The target is a TPR repeat family protein from Orientia tsutsugamushi.

Target sequence: MHQHIIAKGIALNNLEKPKEAIENFDLAIKYNPRFAEAYNNKAISYGKLGKDKEAIVLCDLAKNINLNYVTAYNNKGASLAILGQYEEAIEKL

Starting minibinder sequence: SPPPLSESEIRANNIATFFHNFVRVLEVSSSSDDDDAADVAAAKAYLAAMSGPNALELKDTFLDEHPRIKKKFKRFERVLRRLERRQRRQQ

Every structure and every change in binding described here is a computational prediction, unconfirmed by measurement.

## Design 1

With the starting binder as our template, what do R75K, R82E, L83I and R88Q do in its fourth helix? Together they are predicted to weaken binding. Lys75 keeps the arginine's contacts, but Ile83 holds only target Tyr86, whereas leucine also reaches Gly77. Gln88 merely grazes target Tyr73, and Glu82 loses a faint contact with target Glu88. Thinner packing may explain the loss, and the template stays.

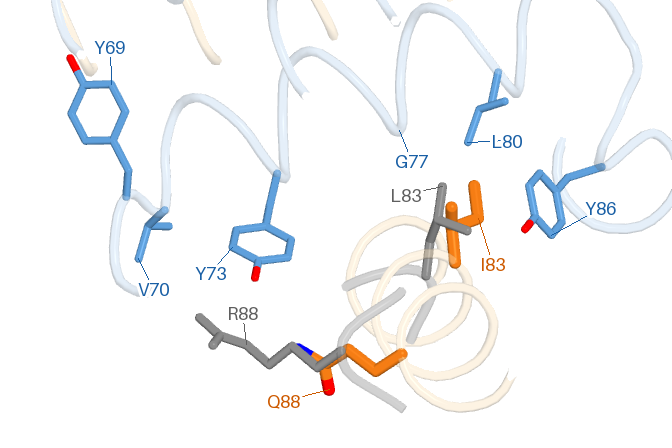
L83I and R88Q near target Tyr73, Gly77 and Tyr86, with old side chains gray, new ones orange and target residues blue. These views use one predicted model apiece and draw its polar contacts as dashes; the text goes by what most predictions agree on, which may be fewer bonds.

## Design 2

How does helix 1 take I10V, N14H and R24E? The mutations are predicted to destabilize the complex greatly, leaving no reliable pose. Binder positions 10 and 14 make little contact in the template, but Arg24 forms a salt bridge with target Asp52, hydrogen-bonds to the Gly47 backbone and lies against Ile82. Glutamate would plausibly be repelled by that aspartate.

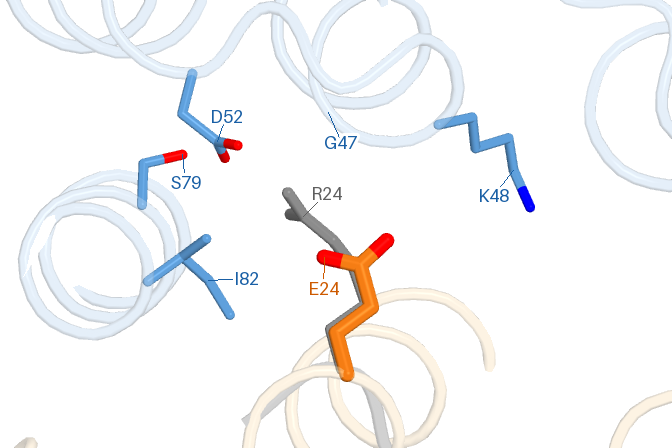
R24E, overlaid on the template's pose, near target Gly47, Asp52 and Ile82.

## Design 3

What if the charge-preserving R24K comes with N21E, V79A and R82Y? This set is predicted to weaken binding sharply, and the binder cannot be placed with confidence. Lysine lacks arginine's broad hydrogen-bonding group. Yet Asn21's hydrogen bond to target Asn75 and Val79's packing against target Ala89 are also at stake, so we cannot blame one mutation.

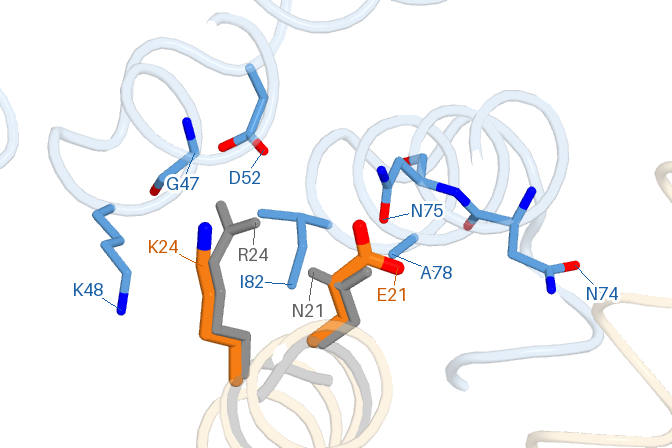
N21E and R24K, overlaid on the template's pose, near target Asp52 and Asn75.

## Design 4

Where do N21V, R24N and L83E lead? They are predicted to destabilize the complex severely, with no dependable pose. Valine cannot supply the side-chain hydrogen bond to target Asn75, asparagine cannot form a salt bridge with target Asp52, and glutamate brings charge to where leucine rests against target Gly77 and Tyr86. Any of these could contribute.

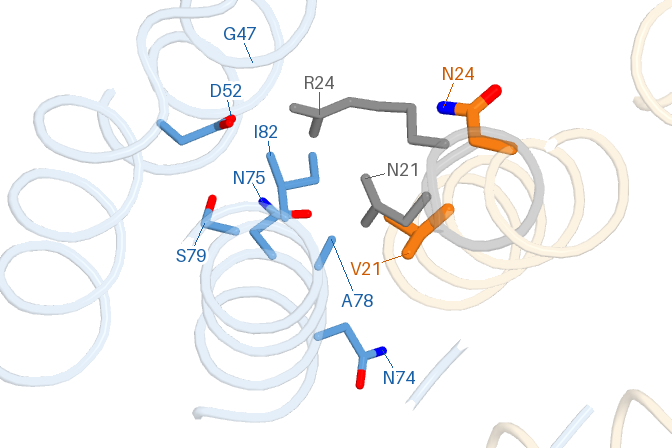
R24N and N21V near target Asp52, Asn75 and Ala78.

## Design 5

Suppose we make S1L and L5M in the opening loop, with T17W and H20F in helix 1: what follows? Binding is predicted to weaken greatly, and the pose becomes uncertain. In the template, Leu5 meets target Ala7 and Ile10, while Thr17 sits against target Ile44. Tryptophan may be too bulky for that second spot, though its effect is not isolated.

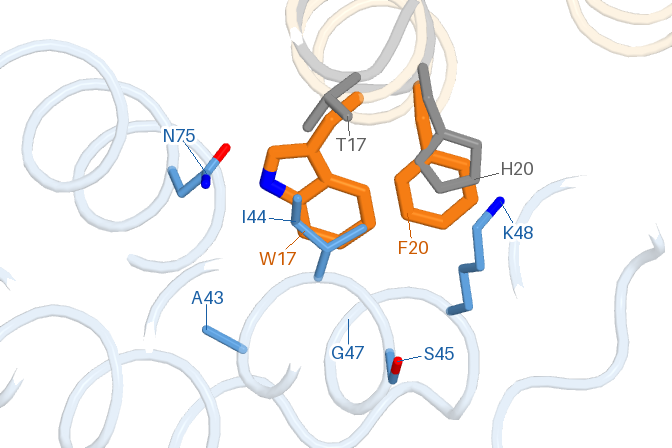
T17W and H20F, overlaid on the template's pose, near target Ile44 and Lys48.

## Design 6

What about I10V, R11E, L80M and L83F? This combination is predicted to strengthen binding and becomes the template. Phe83 keeps leucine's contacts with target Gly77 and Tyr86, adds Tyr73, Lys76 and Leu80, and makes a backbone hydrogen bond to Tyr86. Its flat ring seems to fill the room left by the target's glycine. Met80 trades target Asn74 for Tyr86, while binder positions 10 and 11 make no lasting contact. Phe83 is the likeliest contributor, but all four mutations carry forward together.

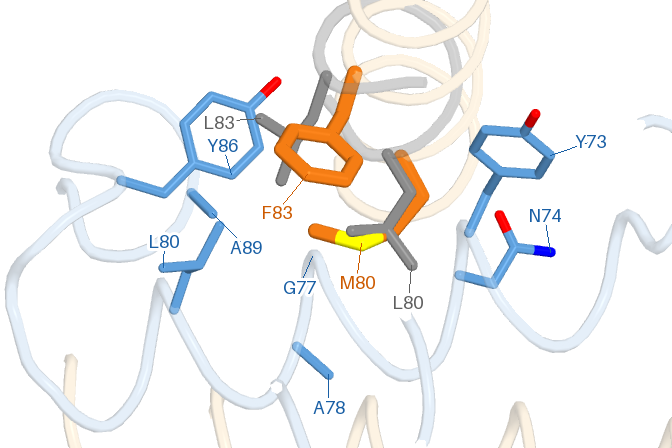
L83F and L80M near target Tyr73, Gly77, Leu80 and Tyr86.

## Design 7

How does this template respond to F18M, V28K and S29R in helix 1? The trio is predicted to destabilize the complex and is dropped. The positions keep their respective target partners, Asn74, Ile82 and Ile90, while binder Arg75 stops packing against target Leu93. Charged side chains may be poor company for the two isoleucines, but the contacts explain little.

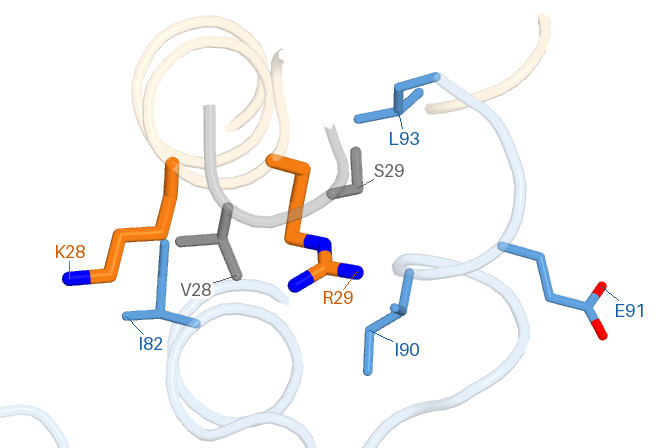
S29R and V28K near target Ile82 and Ile90.

## Design 8

What would you expect from R24E, L26Q, K72E and E84K? They are predicted to weaken binding drastically, and no trustworthy pose emerges. Three charges reverse at once. Glu24 would again face the acidic target Asp52, and the other reversals replace side chains that lie along target Leu93, Val70 and Tyr73.

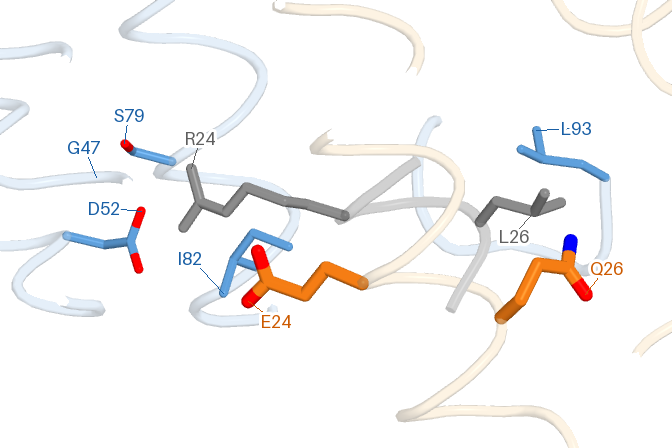
R24E and L26Q, overlaid on the template's pose, near target Asp52 and Leu93.

## Design 9

Which way do R24V, V28F and F83H move things? The set is predicted to destabilize the complex greatly, leaving its geometry unresolved. Valine forfeits the salt bridge to target Asp52, and Phe28 adds bulk beside target Ile82. Histidine keeps a ring at binder position 83, but a smaller, more polar one that may cover target Gly77 and Leu80 less well.

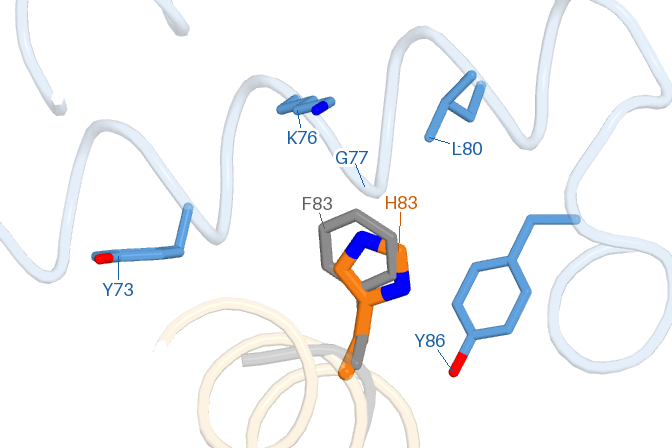
F83H, overlaid on the template's pose, near target Gly77, Leu80 and Tyr86.

## Design 10

What happens near the binder's ends with P3H, L5F, R88V and Q91V? Binding is predicted to weaken, so the template stands. Phe5 keeps leucine's target partners, Ala7 and Ile10. Val88, however, loses hydrogen bonds to target Asn68 and the Leu67 backbone, and Val91 loses one to target Tyr73. This suggests that the binder's tail benefits from long polar side chains.

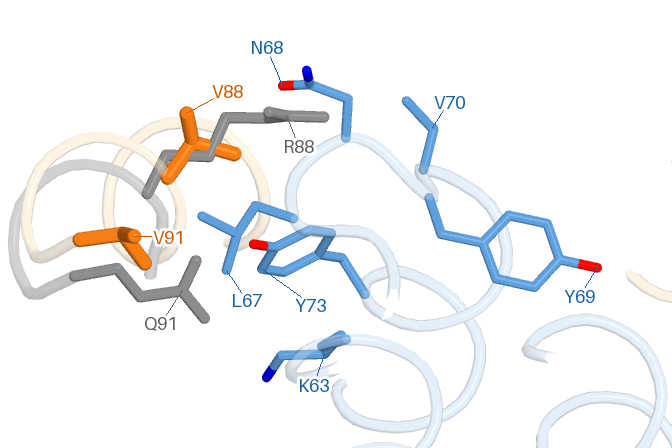
R88V and Q91V near target Leu67, Asn68 and Tyr73.

## Design 11

And if L5F comes with P2D and H20F instead? Predicted binding is about unchanged, and the template is kept. Phe20 settles against target Gly47 and Lys48, where histidine only brushes the lysine. Meanwhile, hydrogen bonds from binder positions 2, 24 and 83 to target His4, Gly47 and Tyr86 disappear. Gains and losses may cancel.

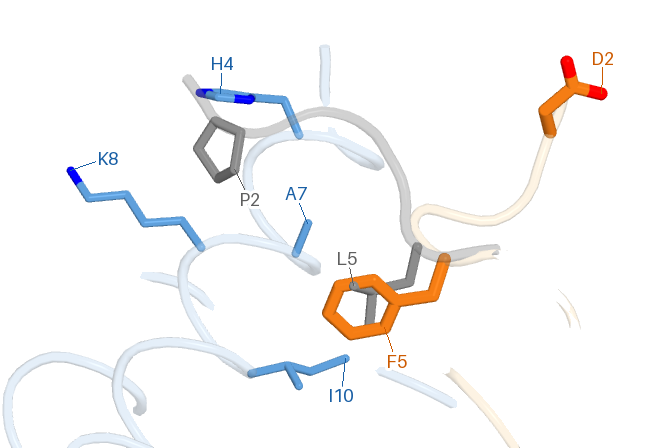
L5F and P2D near target His4, Ala7 and Ile10.

## Design 12

How do F83W, Q87D and Q91V fare? They are predicted to weaken binding substantially. Trp83 retains only target Tyr86 from phenylalanine's patch, and binder Val79 and Met80 lose their hold on that tyrosine, so the larger ring may not fit. Val91 again gives up the hydrogen bond to target Tyr73. Asp87 turns hydrogen bonds with target Lys63 and Lys76 into salt bridges, without rescuing the design.

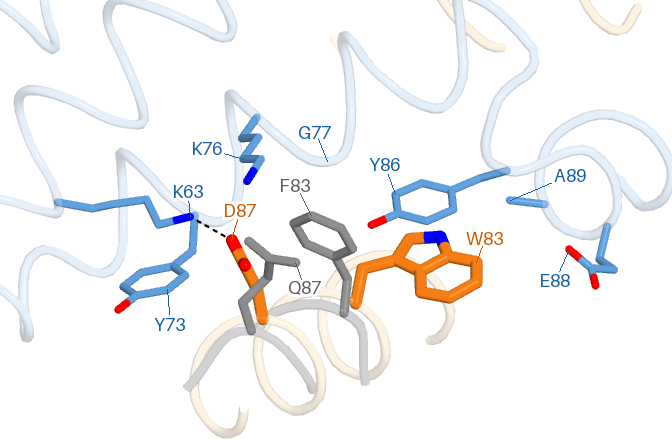
F83W and Q87D near target Lys63, Lys76 and Tyr86.

## Design 13

What comes of P4K, R24S and M80V? These mutations are predicted to destabilize the complex severely, with no clear placement for the binder. Serine is short and uncharged, so it cannot pair with target Asp52 as arginine does. Valine may also lack methionine's reach toward target Gly77 and Tyr86, and Lys4 replaces a proline resting on target Gln3 and His4.

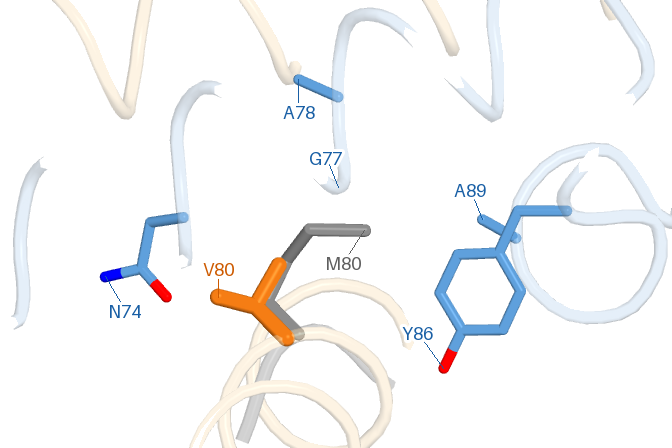
M80V, overlaid on the template's pose, near target Gly77 and Tyr86.

## Design 14

With N14Y, N21R and R24I, arginine moves one turn along helix 1; what is the effect? The change is predicted to weaken binding greatly, and no reliable pose results. The template's hydrogen bond from Asn21 to target Asn75 and salt bridge from Arg24 to target Asp52 both lose their binder partners. An arginine nearby apparently does not compensate in this combination.

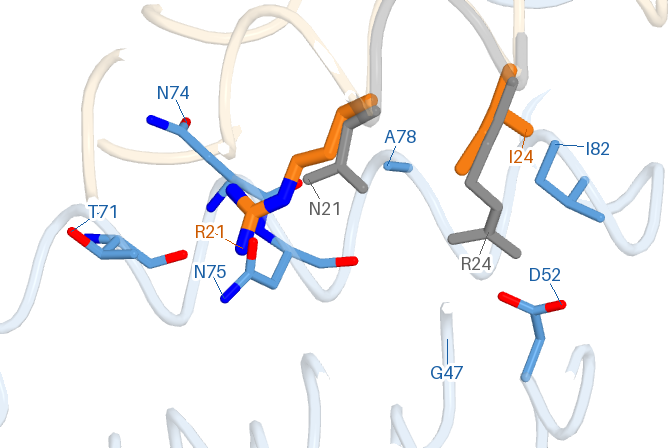
R24I and N21R, overlaid on the template's pose, near target Asp52 and Asn75.

## Design 15

What do T17I and F18I in helix 1 do alongside L47K in helix 2? They are predicted to stabilize the complex, and all three enter the template. Ile17 keeps target Ile44 and adds Thr71, while position 18 shifts from target Asn74 to Thr71. Binder Asn13 and Asn21 gain hydrogen bonds to target Asn41 and Asn74, respectively, perhaps because the helix sits more snugly. Lys47, unlike leucine, reaches the target, pairing with its Glu16 but also approaching its like-charged Lys48. The credit cannot be divided.

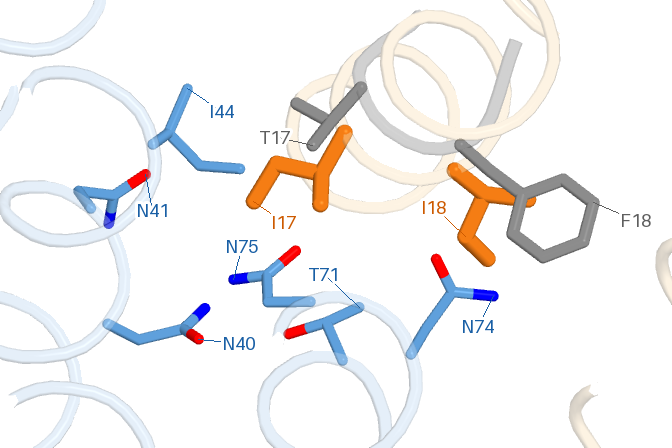
T17I and F18I near target Ile44, Thr71 and Asn74.

## Design 16

What of P3S in the opening loop, Y46H in helix 2 and L58A in helix 3? This design is predicted to strengthen binding and takes over as the template. Binder position 3 swaps a glancing contact with target Gln3 for one with Glu37, and the other two positions have no stable target contact before or after. Binder Arg88 even loses its hydrogen bond to target Asn68. The contacts do not explain this gain.

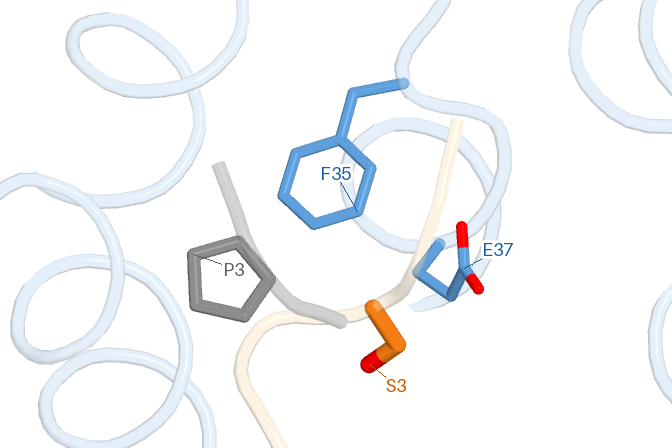
P3S near target Phe35 and Glu37, with the old binder overlaid on the new pose.

## Design 17

Where do R24Q, S51D and E84H take us? Binding is predicted to weaken sharply, and the pose is unresolved. Glutamine can hydrogen-bond but has no charge to offer target Asp52. The other mutations replace Ser51, which touches target Asn14, and Glu84, which lies against target Tyr73, so they may share the blame.

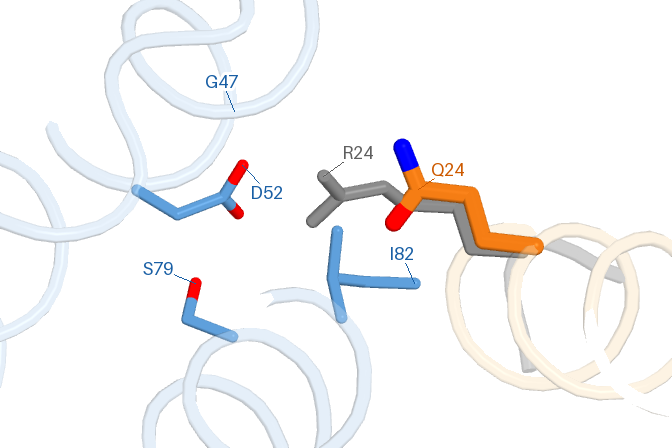
R24Q, overlaid on the template's pose, near target Gly47, Asp52 and Ile82.

## Design 18

How about N13S, I18H, F83E and Q91L? Together they are predicted to destabilize the complex greatly. Glu83 still touches target Gly77 and Tyr86 but loses Tyr73, Lys76 and Leu80, consistent with a patch that prefers a nonpolar ring. Ser13 and Leu91 lack the earlier hydrogen bonds to target Asn41 and Tyr73, and His18 lets go of target Thr71.

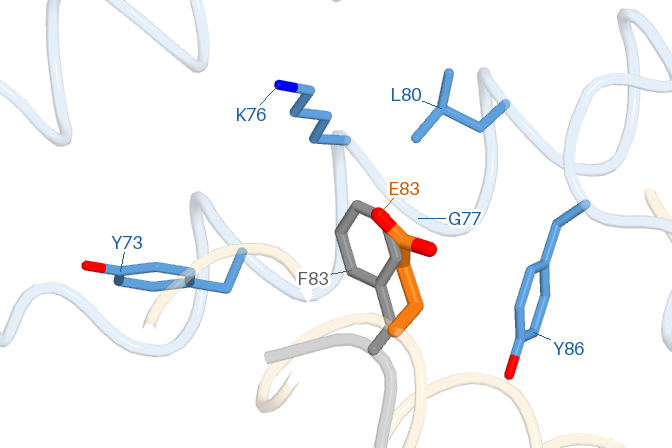
F83E near target Tyr73, Lys76, Gly77, Leu80 and Tyr86.

## Design 19

What results from I18F, N21V, K72G and V79A? The set is predicted to weaken binding severely, with no credible pose, and the template stays. Val21 cannot reproduce asparagine's hydrogen bonds to target Asn74 and Asn75. Gly72 removes a side chain lying on target Leu93 and may loosen helix 4, while Ala79 offers less surface to target Tyr86, Glu88 and Ala89.

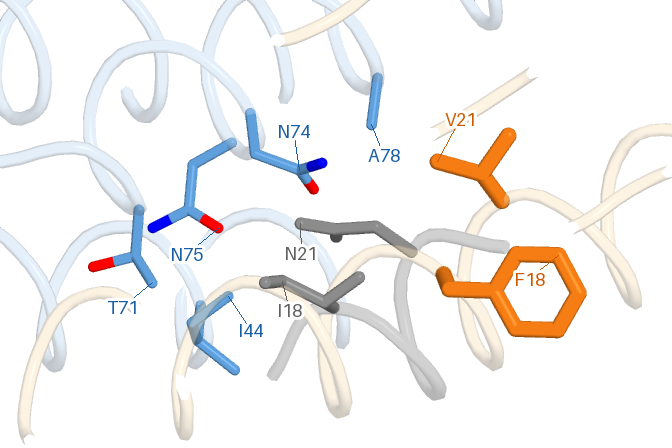
N21V and I18F, overlaid on the template's pose, near target Thr71, Asn74 and Asn75.

## What the target wants

Design 16 is the best overall and is predicted to bind far more strongly than the start, with a confidently modelled interface. It carries P3S, I10V, R11E, T17I, F18I, Y46H, L47K, L58A, L80M and L83F.

Final sequence: SPSPLSESEVEANNIAIIFHNFVRVLEVSSSSDDDDAADVAAAKAHKAAMSGPNALEAKDTFLDEHPRIKKKFKRFERVMRRFERRQRRQQ

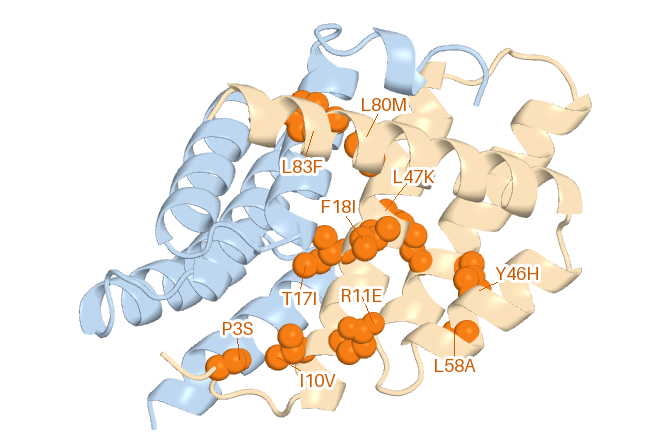
The final complex, with the target pale blue, the binder pale orange and side chains that differ from the start as orange spheres.

So what should a binder offer? The predictions favor an interface carried by its helices 1 and 4, though no mutation is tested alone. On helix 1, they favor Arg24 opposite target Asp52, and Asn21 hydrogen-bonding to target Asn74 and Asn75. Every design replacing either is predicted to bind far more weakly. Medium-sized nonpolar side chains at binder positions 17, 18 and 28 appear to suit target Ile44, Thr71 and Ile82.

On helix 4, the predictions favor Phe83 over target Gly77, with nonpolar Val79 and Met80 beside it. Toward the binder's tail, they favor polar Gln87, Arg88 and Gln91, which hydrogen-bond to target Lys63, Lys76, Tyr73 and the Leu67 backbone.

They disfavor designs that replace the binder's Arg24, even with lysine, or put tryptophan, histidine or glutamate at position 83. On thinner evidence, they also argue against tryptophan at position 17, positive charges at 28 and 29, and valines in the polar tail.